Fitting a minibinder to an aromatic, arginine-rich site on peptidase P60

The site considered here, on peptidase P60 from Alphaproteobacteria, mixes tryptophans and tyrosines with arginines and histidines. A binder has to cover broad aromatic faces while satisfying the charged and polar groups beside them. Every structure and every effect on binding below is a model's prediction, presumably a reasonable guess but never a measurement.

The target sequence is: MMSMQMEVVTEAKSWLGTPYRHQASLKHVGCDCLGLLRGVWREVKGDEPELAPPYAPRWSDATKNDLLLEMAERNFCRKSQGAEIEVGDILLFKYRQNLPTRHVAIAISSDEFIHAYAGRGVVVNSFSAWWQRHMAGHFSWHYAAKS

The starting binder, 67 residues long, is: MVDKDDLTDEQDDYVERILIMILDAAEEGNLEGLLEEIEAKFTPEQIEVAFAVIRYKLPGLVELVEQ

This is the structural model for those sequences.
Amino acid sequence: MMSMQMEVVTEAKSWLGTPYRHQASLKHVGCDCLGLLRGVWREVKGDEPELAPPYAPRWSDATKNDLLLEMAERNFCRKSQGAEIEVGDILLFKYRQNLPTRHVAIAISSDEFIHAYAGRGVVVNSFSAWWQRHMAGHFSWHYAAKS
Amino acid sequence: MVDKDDLTDEQDDYVERILIMILDAAEEGNLEGLLEEIEAKFTPEQIEVAFAVIRYKLPGLVELVEQ
């Protein structure tokens, strides 16, 4: 029996090479960073956590609400600050502290993650110290202790 | 020239700001004139540092600004 974390990683890797397309979630046709997570969610859980992605229209937009982070908190188990990165974990990033969280990736090992961005589509990146400084959230597919 | 892992707070700031400009333009599909906009707001030295860092951390992204 394969763990959910291994199912997540296997599915995420199957998206490699999908071209970047804003607000899309179609494997090998087009997706953005959230679209990758949505596609993996559909395959592993059978539906999407929420119908519409909760993010600001542009990277430069400042908002009072961090909608992507709030969506992740509703749908995944938040891990403690400093917790080990495990395969399948969901990593959220913000590129500036005064901007909302706008980027999401899926860990495929302790030091690599898969994500989608403009110009490359779905690719693997190394999880360097720079990415750690910009991490705004760290989640697992495991439910929180409450149910 | 500049070590990408030893950025000062000031360098982190303009690298982040330039990165956001690139991401916004790429998402909107409007890269024409982006380099000129960046050059209007940042010095050549700041741009050189930012492009080097971004090219290392997000390969392929800076290349959208060129051409």
């Amino acid at each position: 029996m394969m763990s959910m974390q291994m199912e997540v990683v296997t599915e995420a890797k199957s998206w490699l090479g999908t071209p970047y397309r804003h607000q899309a979630s179609l494997k090998h046709v087009g997706c953005d960073c959230l679209g990758l997570l949505r596609g993996v969610w559909r395959e592993v859980k059978g539906d999407e956590p929420e119908l519409a992605p909760p993010y600001a229209p542009r990277w430069s937009d400042a908002t009072k609400n961090d909608l992507l982070l709030e969506m992740a908190e509703r749908n995944f188990c938040r891990k403690s600050q400093g917790a080990e990165i495990e395969v399948g974990d969901i990593l959220l990033f913000k590129y500036r502290q005064n901007l909302p969280t706008r980027h999401v990736a899926i860990a495929i090992s302790s030091d690599e993650f898969i994500h989608a961005y403009a110009g490359r589509g779905v690719v693997v990146n190394s999880f360097s110290a720079w990415w750690q400084r910009h991490m705004a959230g760290h989640f697992s597919w495991h439910y929180a202790a409450k149910s | 020239m500049v070590d990408k892992d030893d950025l000062t707070d000031e360098q982190d700031d303009y690298v982040e700001r330039i990165l956001i400009m690139i991401l916004d333009a790429a998402e909107e599909g409007n890269l024409e004139g982006l380099l000129e906009e960046i050059e209007a707001k940042f010095t050549p030295e700041q741009i050189e540092v930012a492009f080097a860092v971004i090219r290392y951390k997000l390969p392929g992204l800076v290349e959208l600004v060129e051409q």

Each design makes one swap in the current lead and is compared with that lead. Swaps always name binder residues, and the target's residues are marked as such.

What happens with L19V? L19, in the binder's first helix, rests against target Y95 and W130. The swap is expected to reduce affinity. Valine still meets Y95 but loses W130, probably because it is too short to span both rings.

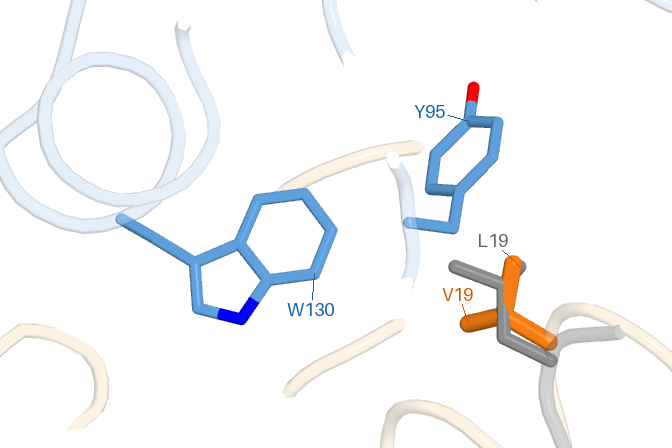
L19V beside target Y95 and W130, with the old side chain gray, the new one orange and target residues blue. Throughout, dashed lines are the polar contacts of just the one model drawn; some don't hold up in repeat predictions, and the text doesn't count them.

How does E27Q fare? Farther along that helix, E27 hydrogen-bonds to target H22 and W59 and forms a salt bridge with target R102. Predicted affinity stays about the same, so glutamate remains. Glutamine gives up the salt bridge but keeps the bond to W59 and adds one to the backbone of target P57, suggesting that charge is optional here.

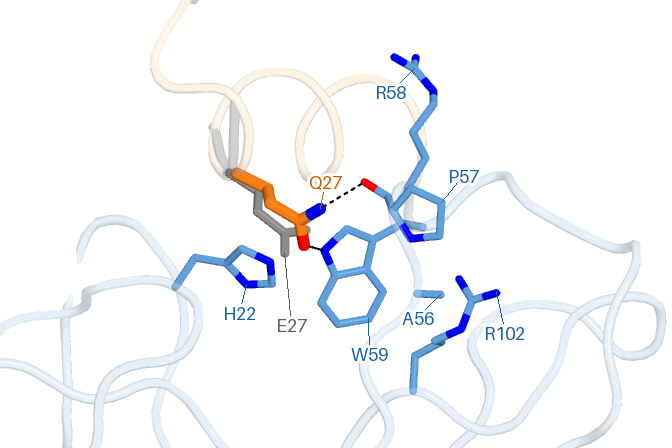
E27Q among target H22, P57, R58, W59 and R102.

What about reversing a charge with D24R? D24 lies against target W59 and hydrogen-bonds to target S60 and the backbone of both. Little change in affinity is expected, and the swap is left behind. Arginine keeps only the packing on W59, so those hydrogen bonds seem to contribute little on balance.

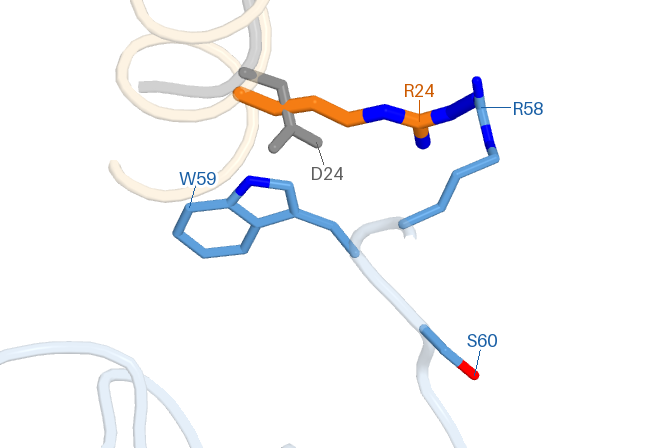
D24R near target R58, W59 and S60.

What does R17Q do? R17, also in the first helix, leans on target R96. The model expects lower affinity. Glutamine hardly reaches R96, so the long arginine may offer useful packing despite the like charges.

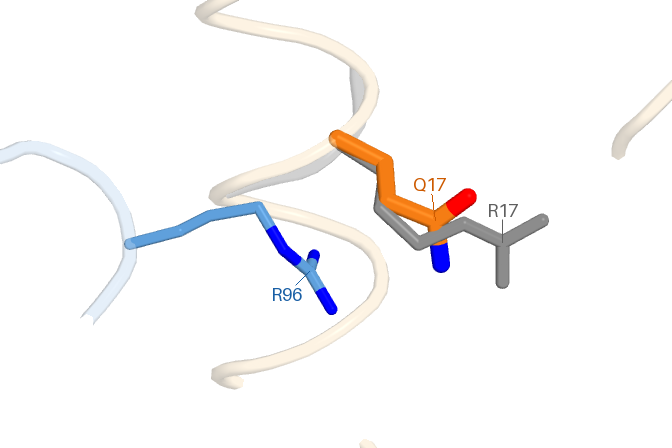
R17Q next to target R96.

How does L19F compare with the leucine that bridges target Y95 and W130? It is expected to reduce affinity. Phenylalanine touches both rings, but binder K57 loses its hydrogen bond to target S128. With valine also falling short, the position appears to need leucine's particular size and shape.

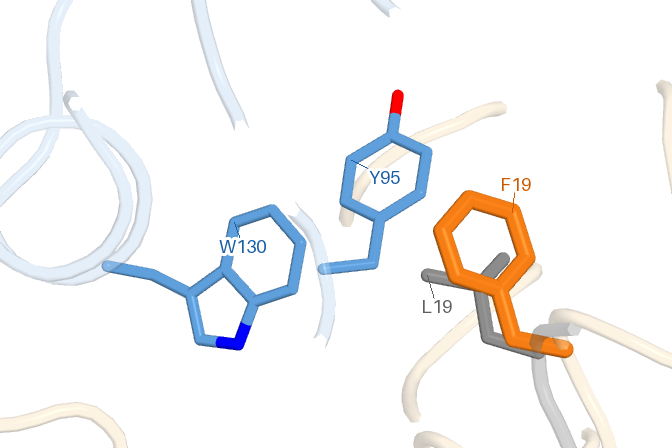
L19F with target Y95 and W130.

What follows from I20A? I20 sits in the middle of the first helix's binding face, against target W59, S60, Y95 and L99. A large drop in affinity is expected, and the model can no longer place the binder with confidence. Alanine presumably leaves a gap at the center of the hydrophobic contact.

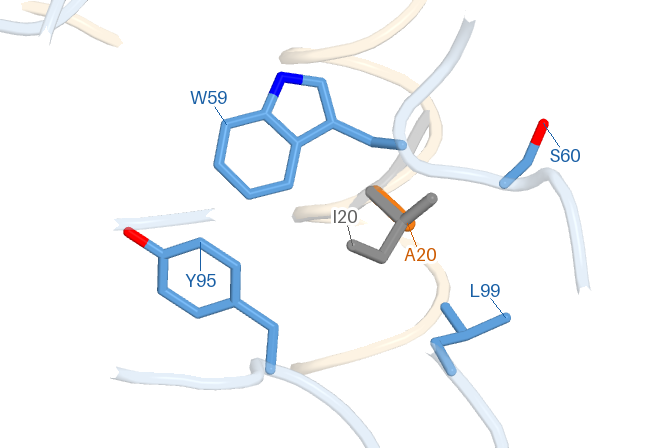
I20A laid onto the earlier design's pose, with target W59, S60, Y95 and L99.

How does the site respond to L58F? L58, in the loop after the binder's third helix, contacts target Y117 and W131. This swap is expected to enhance affinity, and it becomes the current lead. Phenylalanine keeps both partners and adds target Y95 and W130, probably filling the aromatic pocket more completely. That apparently outweighs some packing lost by binder I20 and L23.

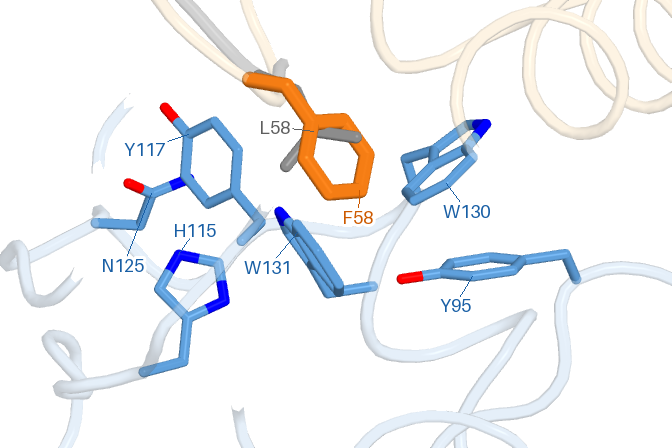
L58F among target Y95, Y117, W130 and W131.

What happens next door with P59F? Binder P59 makes backbone hydrogen bonds with target Y117 and R120. Predicted affinity falls sharply, and no reliable binding arrangement emerges. The large ring may not fit where the loop runs so close to the target, or the loop may lose its shape.

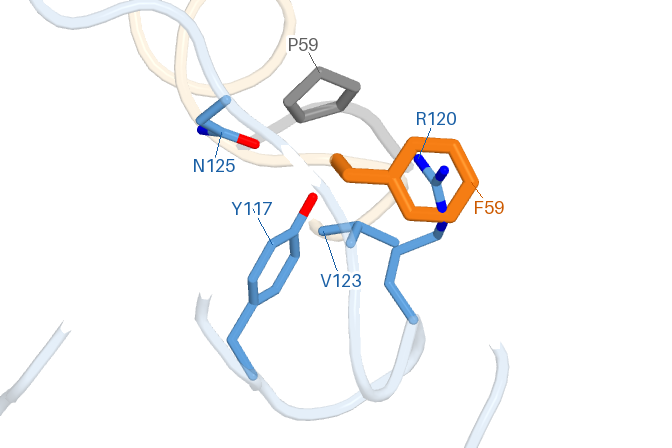
P59F laid onto the earlier design's pose, with target Y117, R120, V123 and N125.

What comes of A26M? A26, in the first helix, only grazes target A118. The longer side chain is expected to reduce affinity. Methionine does settle against A118, and binder D24 gains a hydrogen bond to target S60, so the contacts do not explain the loss.

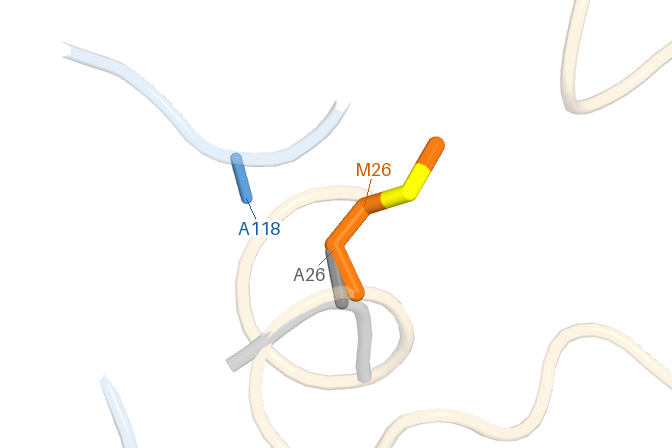
A26M beside target A118.

Where does F58H lead? F58 nestles among target Y95, Y117, W130 and W131. Affinity is expected to fall steeply, with the binder's placement becoming uncertain. Since both leucine and phenylalanine hold a pose here, the likely problem is burying histidine's polar nitrogens in a hydrophobic pocket.

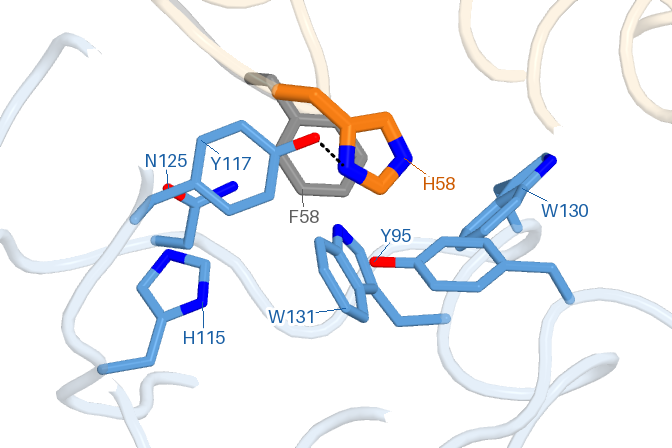
F58H with target Y95, Y117, W130 and W131.

What does K57N bring? At the end of the third helix, K57 makes a backbone hydrogen bond with target N125, bonds to target S128 and lies against target W130. The swap is expected to enhance affinity greatly, and it joins L58F in the current lead. Asparagine retains those contacts and adds packing and a backbone hydrogen bond with target W131. Its compact amide probably lets this end of the helix sit more snugly.

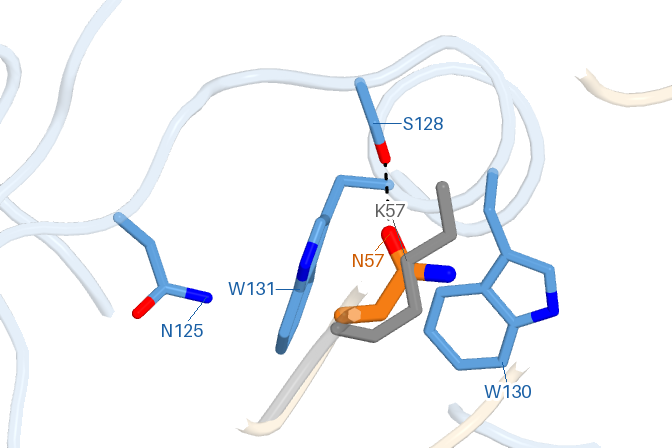
K57N among target N125, S128, W130 and W131.

How does L7G play out? L7, in the loop before the first helix, brushes target W130 and R133. Glycine is expected to enhance affinity and is carried forward. It makes almost no contact itself, but binder N57 gains a further hydrogen bond to target W131. The benefit may be indirect, with a smaller, more flexible residue letting nearby parts settle.

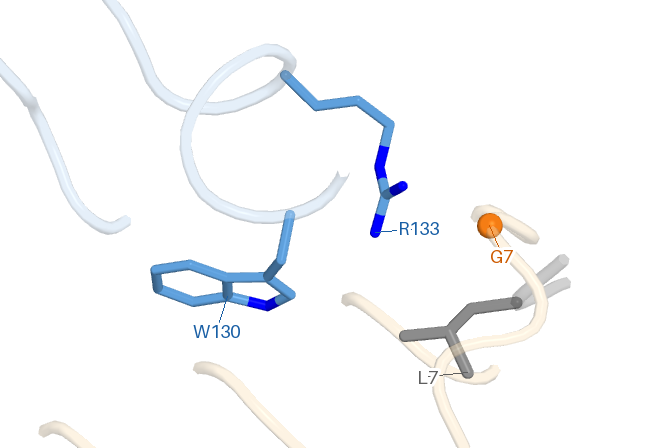
L7G near target W130 and R133.

What is the effect of I20D? In the current lead, I20 presses against target W59, Y95 and R96. The model predicts far weaker binding and a shifted pose. Aspartate forms a salt bridge with R96 and a hydrogen bond to target W130, while binder D5 and D12 lose their salt bridges to target R133. Together with the alanine result, this suggests a need for hydrophobic bulk that polar contacts cannot replace.

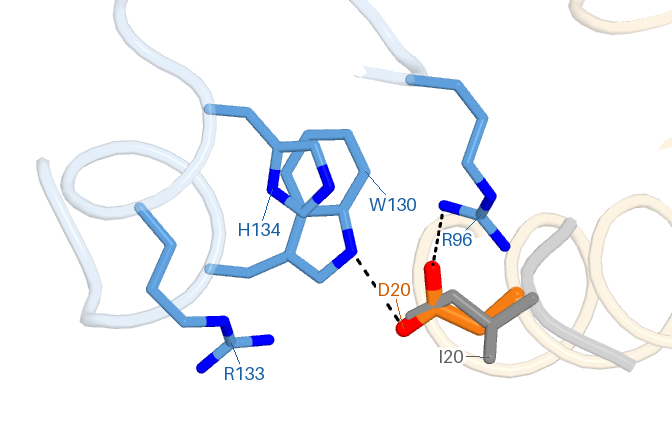
I20D with the old binder laid onto the new pose, near target R96, W130, R133 and H134.

How does E28I turn out? E28, late in the first helix, forms a salt bridge with target R58. Expected affinity is essentially unchanged, and E28 stays. Isoleucine finds no lasting partner, so this peripheral bridge is probably worth little.

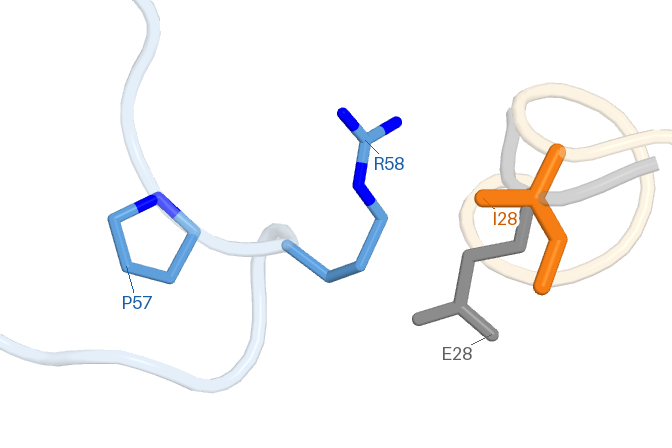
E28I near target P57 and R58.

What about N57H? N57 hydrogen-bonds with target N125, S128 and W131 and contacts target W130. The swap is expected to reduce affinity severely. Histidine keeps the partners that lysine had but loses W131, and binder V53 comes away from W130. Of the residues tried here, only asparagine engages W131, which likely explains its advantage.

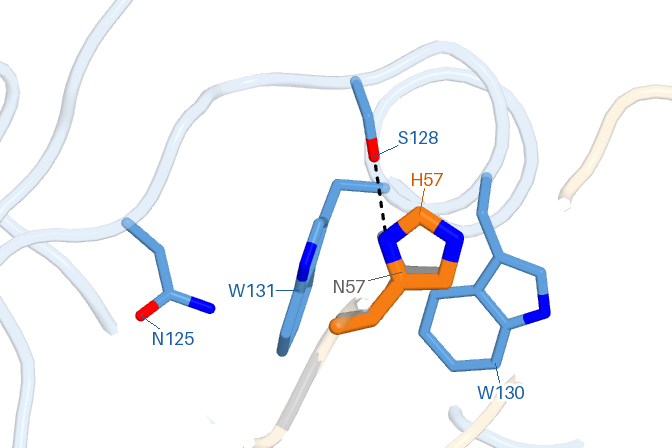
N57H among target N125, S128, W130 and W131.

What does P59S do at the proline whose backbone bonds to target Y117 and R120? Predicted affinity holds about level, and proline is retained. Serine preserves the backbone bonds and adds a hydrogen bond to R120. Proline's rigidity therefore seems dispensable, and phenylalanine's trouble was more likely its size.

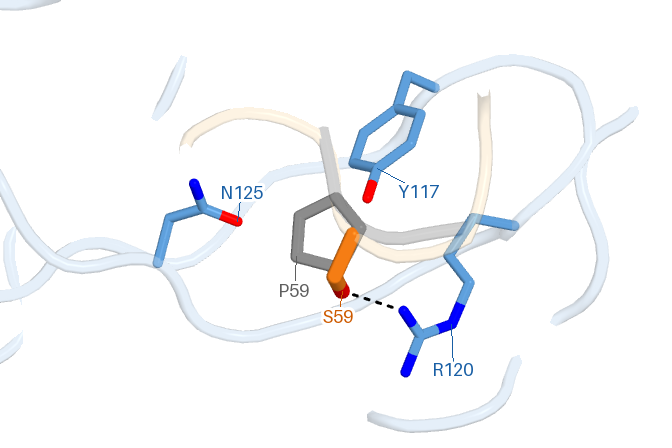
P59S with target Y117, R120 and N125.

How does E16W fare? E16, in the first helix, lies against target Y95 and R96, forms a salt bridge with R96 and hydrogen-bonds to target H134. A large loss of affinity is expected. Tryptophan spreads over target K94, Y95, R96 and H134, but the salt bridge goes, and binder D13, R17 and I20 each lose a contact with R96. The ring may push that arginine away from its other partners.

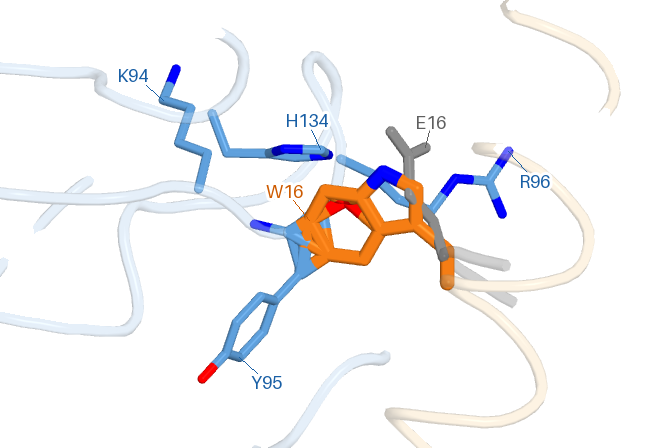
E16W among target K94, Y95, R96 and H134.

And E16T, replacing the same glutamate beside target Y95, R96 and H134? No real change in affinity is expected, so the current lead stands. Threonine touches those residues and hydrogen-bonds to R96, while binder D12 picks up a bond to H134. Losing the salt bridge is evidently tolerable, which points to bulk as tryptophan's problem.

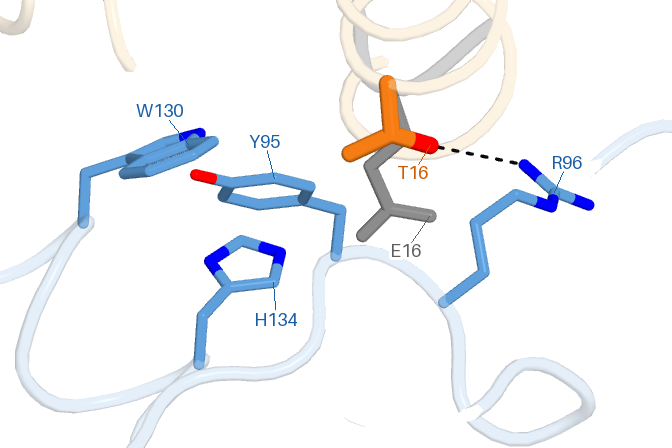
E16T with target Y95, R96, W130 and H134.

What does D13E change? D13, a turn earlier in the helix, holds target R96 through a salt bridge and a backbone hydrogen bond. Affinity is expected to stay much as it is, and the swap is not kept. Glutamate makes the same contacts, so either acid seems to serve.

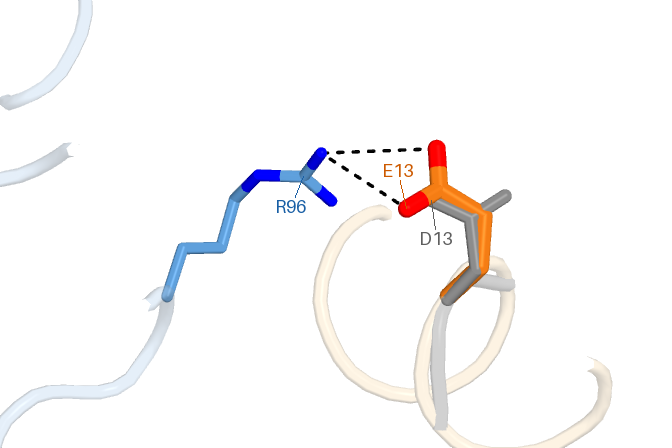
D13E next to target R96.

The best design overall is L7G+K57N+L58F. It is expected to bind far more strongly than the starting binder, and its interface is modelled with confidence.

Its sequence is: MVDKDDGTDEQDDYVERILIMILDAAEEGNLEGLLEEIEAKFTPEQIEVAFAVIRYNFPGLVELVEQ

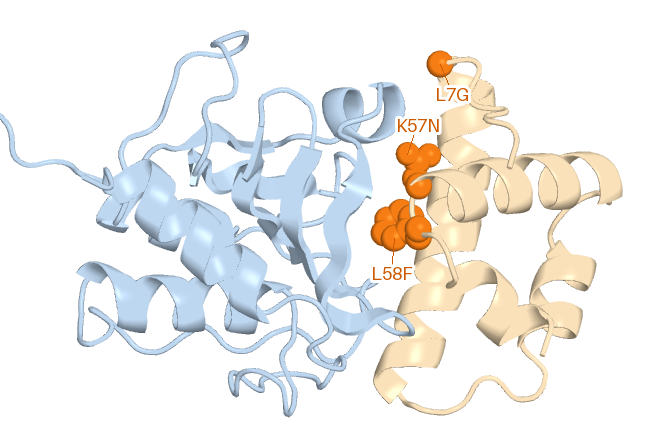
The final complex, with the target pale blue, the binder pale orange and the side chains that differ from the start as orange spheres.

The predictions favor a binder that fits closely against target Y95, Y117, W130 and W131. On the binder, that means phenylalanine at 58 to fill the pocket, asparagine at 57 to hydrogen-bond along its edge, and a small residue such as proline or serine at 59 to keep the backbone bonds. The first helix does best with leucine at 19, hydrophobic bulk at 20 and arginine at 17 against target R96, with glycine at 7 in the loop before it.

The acidic positions look more forgiving. Position 13 accepts either acid, and 16, 24, 27 and 28 can each lose their negative charge at little predicted cost. The changes to avoid are a small or charged residue at 20, histidine at 57 or 58, large rings at 16, 19 or 59, valine at 19, glutamine at 17 and methionine at 26. In these models, an added contact is no guarantee of gain, and what a side chain does to its neighbors' contacts deserves as much attention as its own.